User: My target is the TAFH domain of mouse transcription initiation factor TFIID subunit 4B, and my binder is a nanobody.

Target sequence: ENVKKCKNFLSMLIKLACSGSQSPEMGQNVKRLVEQLLDAEIEAEEFTRKLYIELKSAPQPHLVPFLKKSVVALRQLLPNSQSFIENCVKEVSGDVVI

Starting nanobody: EVQLVESGGGVVQPGRSLRLSCAASGFTYLFSIDHWVRQAPGKGLEWIGNIFSNGNINYNPSLKSLVTISRDDSTNTLYLQMNSLRAEDTAIYYCARTVLTIGEDGASMSDYWGKGTLVTVSS

Co-folded model of the target and the binder:
């Protein structure tokens, strides 16, 4: 369902951003953005704007609507944002490779 | 239409350097991972390294001292610099791109491959 898809998306973002040894600051920044989103310190629009800057990404027209559908319910499901983020980091493999 | 096109292959003498290019076009993504992979005659695929759209770079440890991966976002071009080439570096060199995109139904990951460019290291 949409909540599970949102959870999986945020987990994937953290895993991708934390992969590699070249720039640990980028991983920390993505983790901070996800934490702020889950703690309702920022909402989908600000999260995505900052995420595009951090990832040097072109805008994705579906990202804000996708997050808006699910993030409120996801916050209720994951009241401990730090635990969620820590689990994502523990699952990082060094083989984000084809 | 998405496209990856490698160039820069050819015959080079041992000990020389060579830079391969991979021109990408038609992609839109939230996150990408660009890879260089090679296949020597009669052998399997050997991963050389990758570069993430956020700038993170990873190398095959056995090749790390011989290669440099870079990316120019303004031209959407991936590069592989190879130094001190040896006969065993003879291979078809491929670029590949893995992209994360957000659609109406959520996130998805897709892989794309170029056709490869042949590098022959020979006297």
């Amino acid at each position: 369902e949409n909540v599970k898809k949102c959870k999986n998306f945020l987990s994937m973002l953290i895993k991708l951003a934390c992969s590699g040894s070249q720039s640990p600051e980028m991983g920390q920044n993505v983790k901070r953005l996800v934490e702020q989103l889950l703690d309702a310190e920022i909402e989908a629009e600000e999260f995505t704007r900052k995420l595009y800057i951090e990832l040097k990404s072109a805008p994705q027209p579906h990202l804000v609507p996708f997050l808006k559908k699910s993030v409120v319910a996801l916050r209720q499901l994951l009241p401990n944002s730090q635990s969620f983020i820590e689990n994502c980091v523990k699952e990082v493999s060094g083989d984000v490779v084809i | 239409e998405v496209q990856l096109v490698e160039s820069g292959g050819g015959v080079v003498q041992p000990g020389r350097s060579l830079r391969l290019s991979c021109a990408a076009s038609g992609f839109t993504y939230l996150f990408s991972i660009d890879h260089w992979v090679r296949q020597a005659p009669g052998k399997g695929l050997e991963w050389i390294g990758n570069i993430f759209s956020n700038g993170n770079i990873n190398y095959n440890p056995s090749l790390k001292s011989l290669v440099t991966i870079s990316r120019d976002d303004s031209t959407n071009t991936l590069y592989l610099q190879m130094n001190s080439l040896r006969a065993e570096d003879t291979a078809i060199y491929y670029c590949a791109r893995t992209v994360l995109t957000i659609g109406e139904d959520g996130a998805s990951m897709s892989d794309y491959w170029g056709k490869g460019t042949l590098v022959t290291v020979s006297s």

Where is the site?

Model: It is a largely helical surface, with hydrophobic target residues such as Phe9, Met12, Leu16, Leu55 and Leu63 bordered by loops. Numbering runs sequentially along each chain, without an antibody scheme. Every structure and effect here comes from computational prediction, not measurement. Each mutant is compared with the template, the best design so far.

User: Does Ile102→Trp weaken the nanobody's interaction with the target?

Model: No, the predicted interaction is essentially unaffected, and the template stays. In CDR3, isoleucine rests against target Phe9, Gln60, His62, Leu63 and Phe66. Tryptophan gives up the polar partners but keeps the hydrophobic ones, suggesting that this patch tolerates a larger nonpolar side chain without rewarding it.

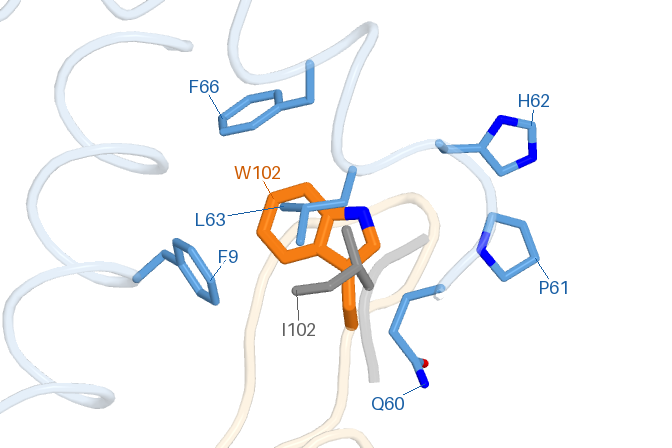
Ile102→Trp, with the old side chain gray, the new one orange, and target residues including Phe9, Leu63 and Phe66 blue. Dashes in these pictures mark polar contacts in a single prediction; the text goes by what most predictions agree on, which may be fewer bonds.

User: Would I regret ordering Thr28→Asn together with Asn54→His?

Model: Not really; predicted binding is about the same, and neither swap is kept. In CDR1, asparagine turns a glancing contact with target Gln60 into a hydrogen bond. In CDR2, histidine leans on target Met26, as its predecessor does. The extra hydrogen bonding brings no evident net gain for the pair.

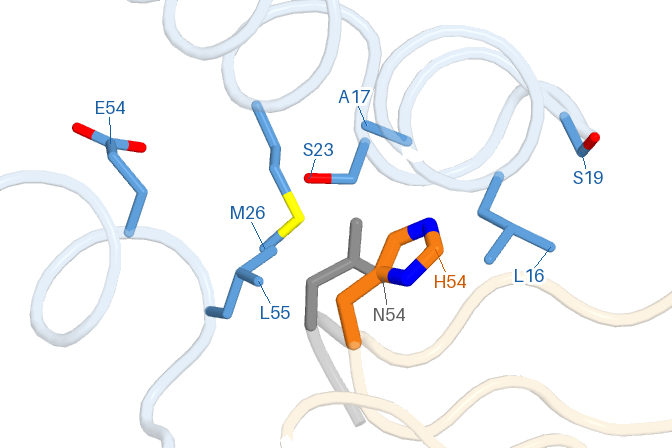
Asn54→His near target Ser23, Met26 and Leu55.

User: Does Leu100→Ala make the nanobody less effective at binding?

Model: Yes, it is predicted to be far less effective, so leucine stays. This CDR3 side chain covers target Met12 and Leu16, whereas alanine makes no lasting contact. A lone methyl group is probably too short to shield that greasy helical face from water.

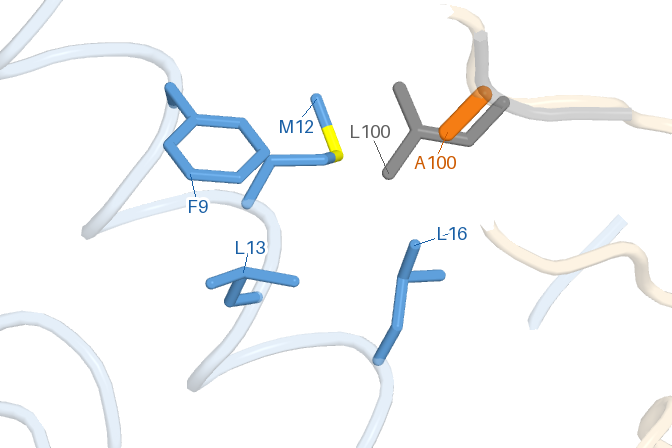
Leu100→Ala beside target Met12, Leu13 and Leu16.

User: What is the impact of Leu30→Ser on binding strength?

Model: Predicted binding strength decreases, and the swap is dropped. The CDR1 leucine nestles among target Phe9, Leu51, Tyr52, Leu55 and Gln60, while its backbone hydrogen-bonds to target Ser57. Serine only grazes target Ser57 and Gln60, and the nanobody shifts position. A small polar group seems unable to fill this mostly hydrophobic pocket.

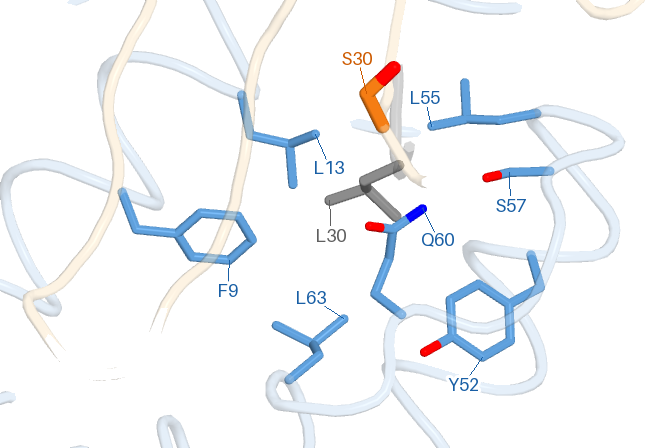
Leu30→Ser among target Phe9, Tyr52, Leu55, Ser57 and Gln60.

User: Does Met109→Leu weaken the interaction?

Model: No, the modelled interaction tightens, and this mutant becomes the template. Methionine, in CDR3, contacts target Met12; leucine reaches target Leu16 as well. Its branched, less flexible side chain may fit that nonpolar stretch of helix more snugly.

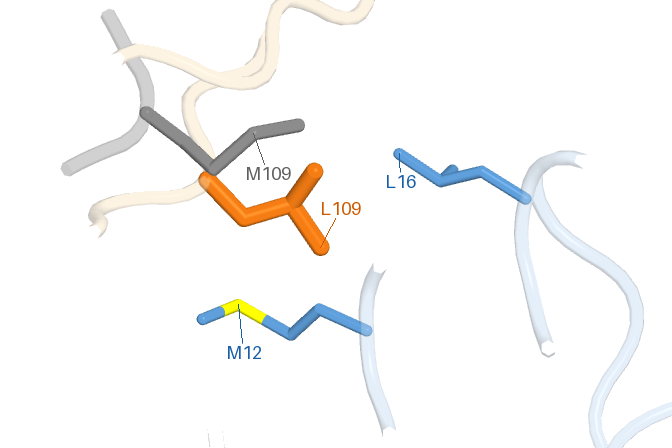
Met109→Leu beside target Met12 and Leu16.

User: Is Leu30→Asn with Glu104→Asp an order I'd regret?

Model: Probably; predicted binding gets far worse, and both swaps are discarded. In the template, binder Leu30 sits against target Phe9, Tyr52, Leu55 and Gln60, and CDR3's Glu104 against target His62. The mutant cannot be placed reliably, so its contacts are unknown. A polar amide in the leucine's pocket is a plausible cause, but the two swaps' effects cannot be separated.

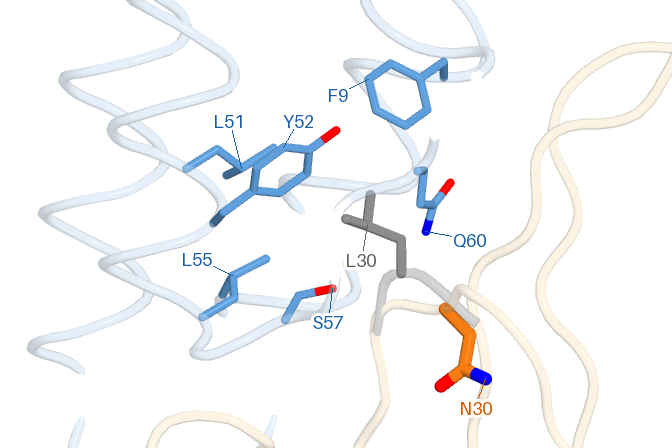
Leu30→Asn with target Phe9, Leu51, Tyr52 and Leu55.

User: Does Phe52→Tyr leave the nanobody less effective at binding?

Model: Yes, less effective in the prediction, so phenylalanine remains. Either ring at this CDR2 position lies against target Gly20 and Met26, and tyrosine adds hydrogen bonds to the target backbone at Ser19, Gly20 and Ser21. Those gains don't explain the decline. Stripping water from the hydroxyl may be costly, or losses elsewhere may matter, including the bond from binder Tyr59's backbone to target Gln22.

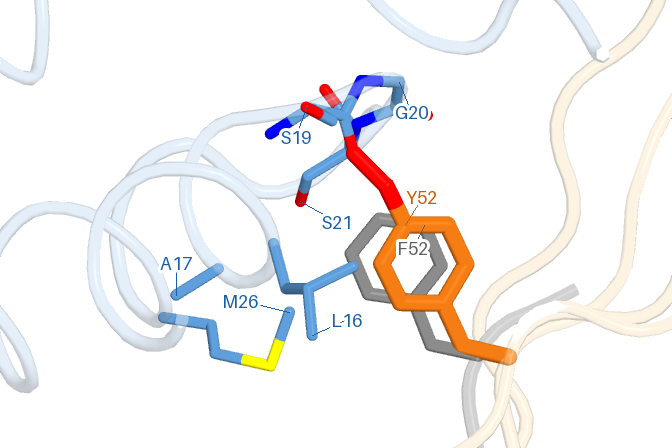
Phe52→Tyr near target Ser19, Gly20, Ser21 and Met26.

User: How does Asn56→Gly affect binding strength?

Model: Computed binding strength falls, and the template is unchanged. The CDR2 asparagine rests on target Ser23, while glycine merely brushes target Gln22 and Ser23. Binder Phe52 also loses touch with target Met26. Removing the side chain may both sacrifice contact and loosen the loop.

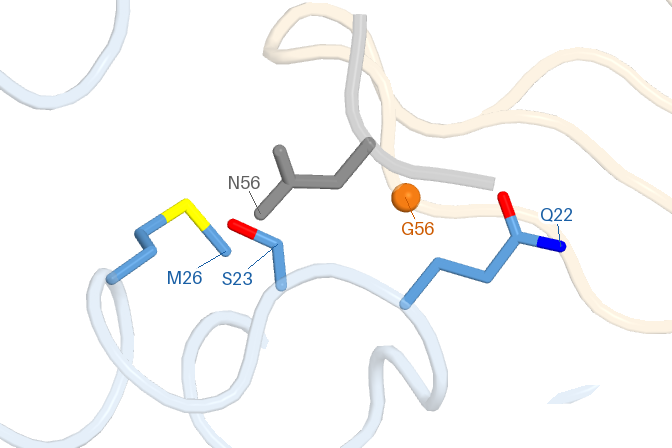
Asn56→Gly beside target Gln22, Ser23 and Met26.

User: Does Ile102→Arg weaken the interaction?

Model: Yes, the predicted interaction is much weaker, so the swap is dropped. In the current template, isoleucine meets target Phe9, His62 and Leu63; arginine meets target Leu63 and Phe66. Since bulky tryptophan is tolerated here, size alone is an unlikely cause. More likely, a charge suits this hydrophobic patch poorly, and losing target Phe9 adds to the cost.

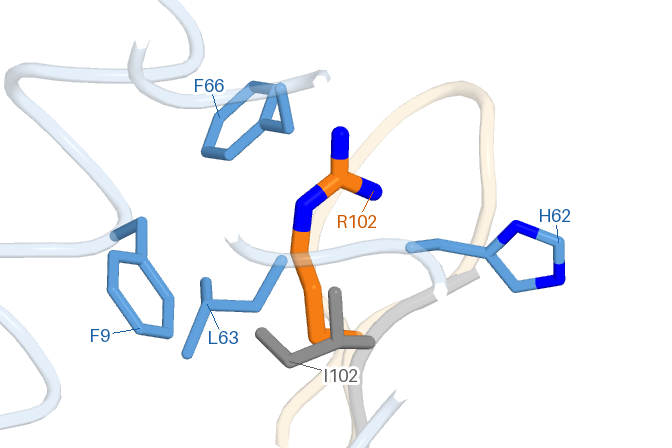
Ile102→Arg with target Phe9, His62, Leu63 and Phe66.

User: Binding-wise, would I regret ordering Leu30→Thr?

Model: Probably; binding is expected to be far worse, and leucine stays. It engages target Phe9, Tyr52, Leu55 and Gln60, whereas the threonine mutant has no trustworthy placement on the target. Serine, asparagine and threonine are all smaller and more polar than leucine, which suggests that this pocket needs hydrophobic bulk.

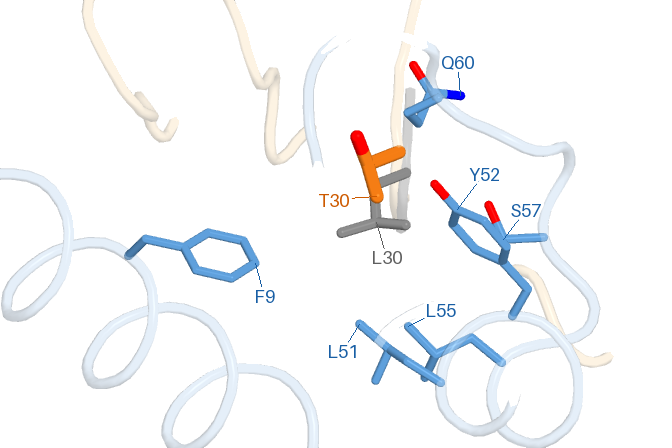
Leu30→Thr with target Phe9, Tyr52, Leu55 and Gln60.

User: Does Phe31→Leu render the nanobody a less effective binder?

Model: No, it is predicted to be more effective, and the swap joins Leu109 in the template. This CDR1 leucine retains phenylalanine's contacts with target Leu16, Ala17 and Leu55, while letting go of target Met26. No new contact explains the gain; perhaps a smaller aliphatic group settles between those residues more easily than a rigid ring.

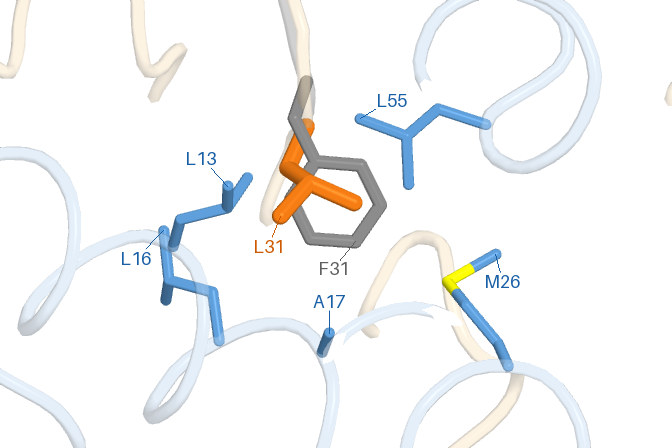
Phe31→Leu among target Leu16, Ala17, Met26 and Leu55.

User: What does Gly103→Thr do to binding strength?

Model: Predicted strength is about the same, so glycine stays. Both residues at this CDR3 position only skim target His62, so the added side chain apparently finds little to grip.

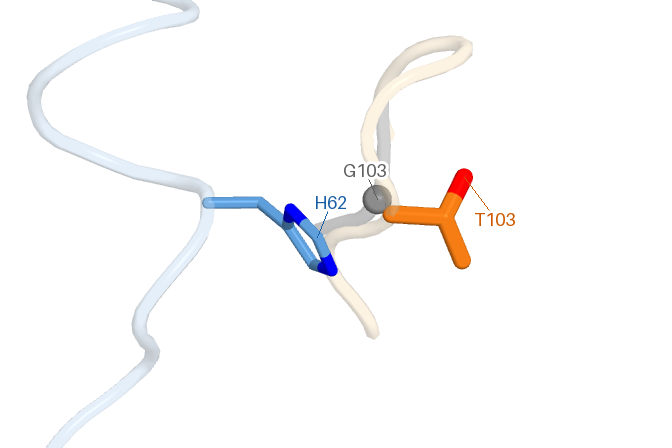
Gly103→Thr beside target His62.

User: Does Asn56→His loosen the interaction?

Model: No, the modelled interaction hardly changes, and the template stands. In this template, asparagine hydrogen-bonds to target Ser19 and lies against it and neighbouring Gly20. Histidine instead leans on target Ser23 and Met26. Given the decline with glycine, having a side chain here may matter more than its exact partners.

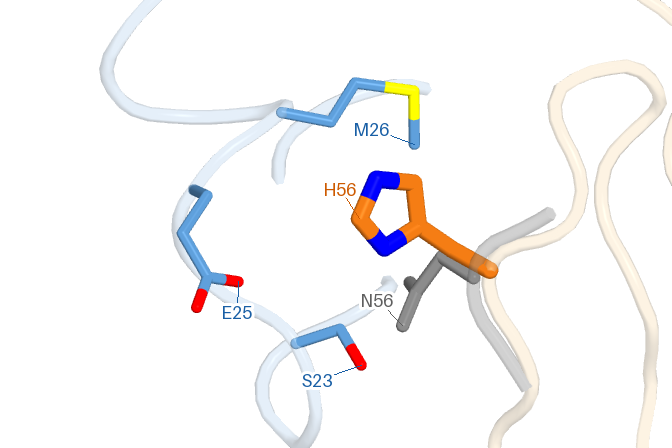
Asn56→His near target Ser23, Glu25 and Met26, with the old binder overlaid on the new pose.

User: Would I regret ordering Val99→Thr plus Ala107→Pro?

Model: Probably; computed binding drops sharply, and neither CDR3 swap is kept. Binder position 99 has no persistent target contact either way. Proline keeps alanine's contact with target Phe9 and adds target Phe66, but binder Ile102 loses that same Phe66, and binder Leu100 loses target Leu16. Either swap could distort the loop, proline by restricting its backbone or threonine by disturbing its internal packing.

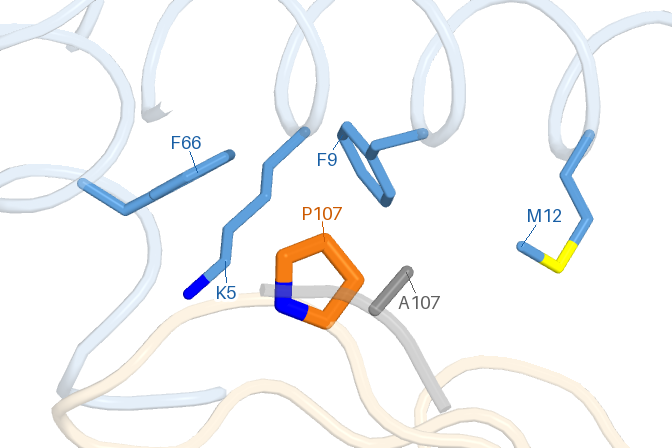
Ala107→Pro near target Lys5, Phe9, Met12 and Phe66.

User: Does Ile33→Trp make binding less effective?

Model: Yes, far less effective by prediction, so isoleucine remains. Both side chains at this CDR1 position touch target Leu16, and tryptophan also contacts target Val97 and hydrogen-bonds to its backbone. However, binder Leu100 loses target Leu16, and binder Ala107 loses target Phe9. The large ring may crowd CDR3 out of its preferred fit.

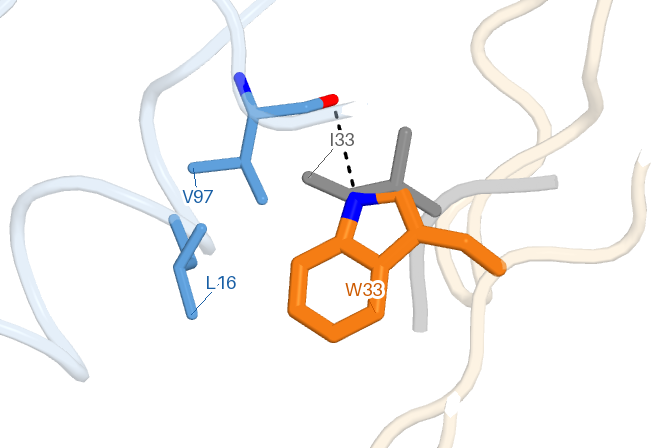
Ile33→Trp beside target Leu16 and Val97.

User: What is the impact of Ser53→Asn with Ile102→Val on binding strength?

Model: Predicted strength increases slightly, and both swaps enter the template. In CDR2, serine has only a faint contact with target Met26, whereas asparagine hydrogen-bonds to the backbone of target Leu55. In CDR3, valine keeps isoleucine's contacts with target Phe9, Leu63 and Phe66 but loses target Gln60. Neither swap appears alone, so the small gain belongs to the pair.

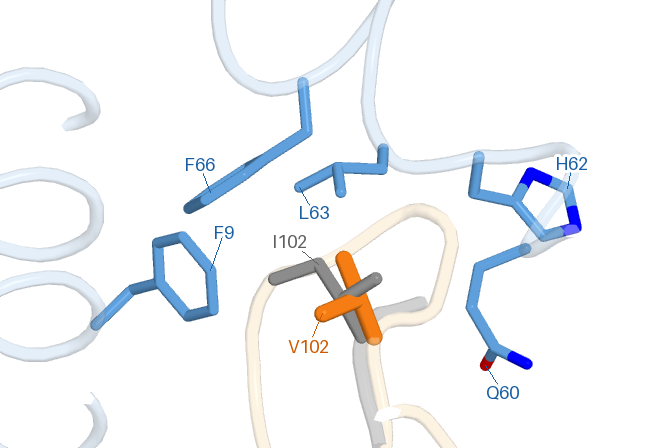
Ile102→Val among target Phe9, Gln60, Leu63 and Phe66.

User: Which design is best overall?

Model: The one combining Phe31→Leu, Ser53→Asn, Ile102→Val and Met109→Leu. It is predicted to bind far better than the starting nanobody, and its interface is modelled with confidence.

Final sequence: EVQLVESGGGVVQPGRSLRLSCAASGFTYLLSIDHWVRQAPGKGLEWIGNIFNNGNINYNPSLKSLVTISRDDSTNTLYLQMNSLRAEDTAIYYCARTVLTVGEDGASLSDYWGKGTLVTVSS

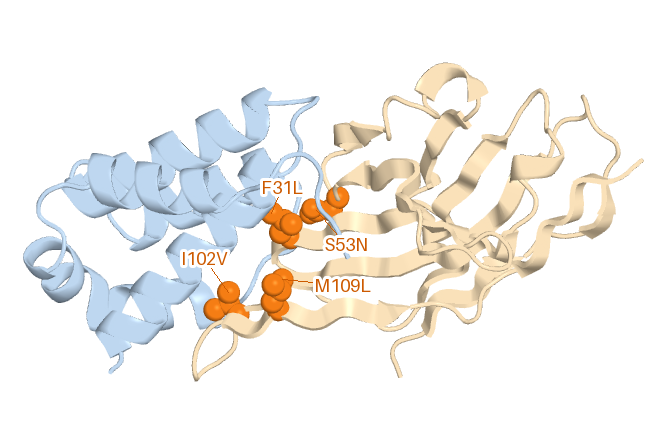
The final complex, with the target pale blue, the binder pale orange, and side chains that differ from the start as orange spheres.

User: What does this target want from a binder?

Model: The predictions favor well-fitted aliphatic side chains over its hydrophobic helices. Binder Leu30 fills the pocket around target Phe9, Tyr52 and Leu55, and binder Leu100 covers target Met12 and Leu16. Leucine is also preferred at binder positions 31 and 109, both against target Leu16. Binder position 102 accepts nonpolar residues of varied size against target Phe9, Leu63 and Phe66. In CDR2, the predictions favor phenylalanine at 52, asparagine or histidine at 56, and possibly asparagine at 53.

On the binder, they argue against small polar residues at 30, shortening 100, arginine at 102, glycine at 56, tryptophan at 33, and Thr99 combined with Pro107. Added hydrogen bonds, as with binder Tyr52 or Trp33, are no guarantee of better predicted binding; preserving the hydrophobic fit appears to come first.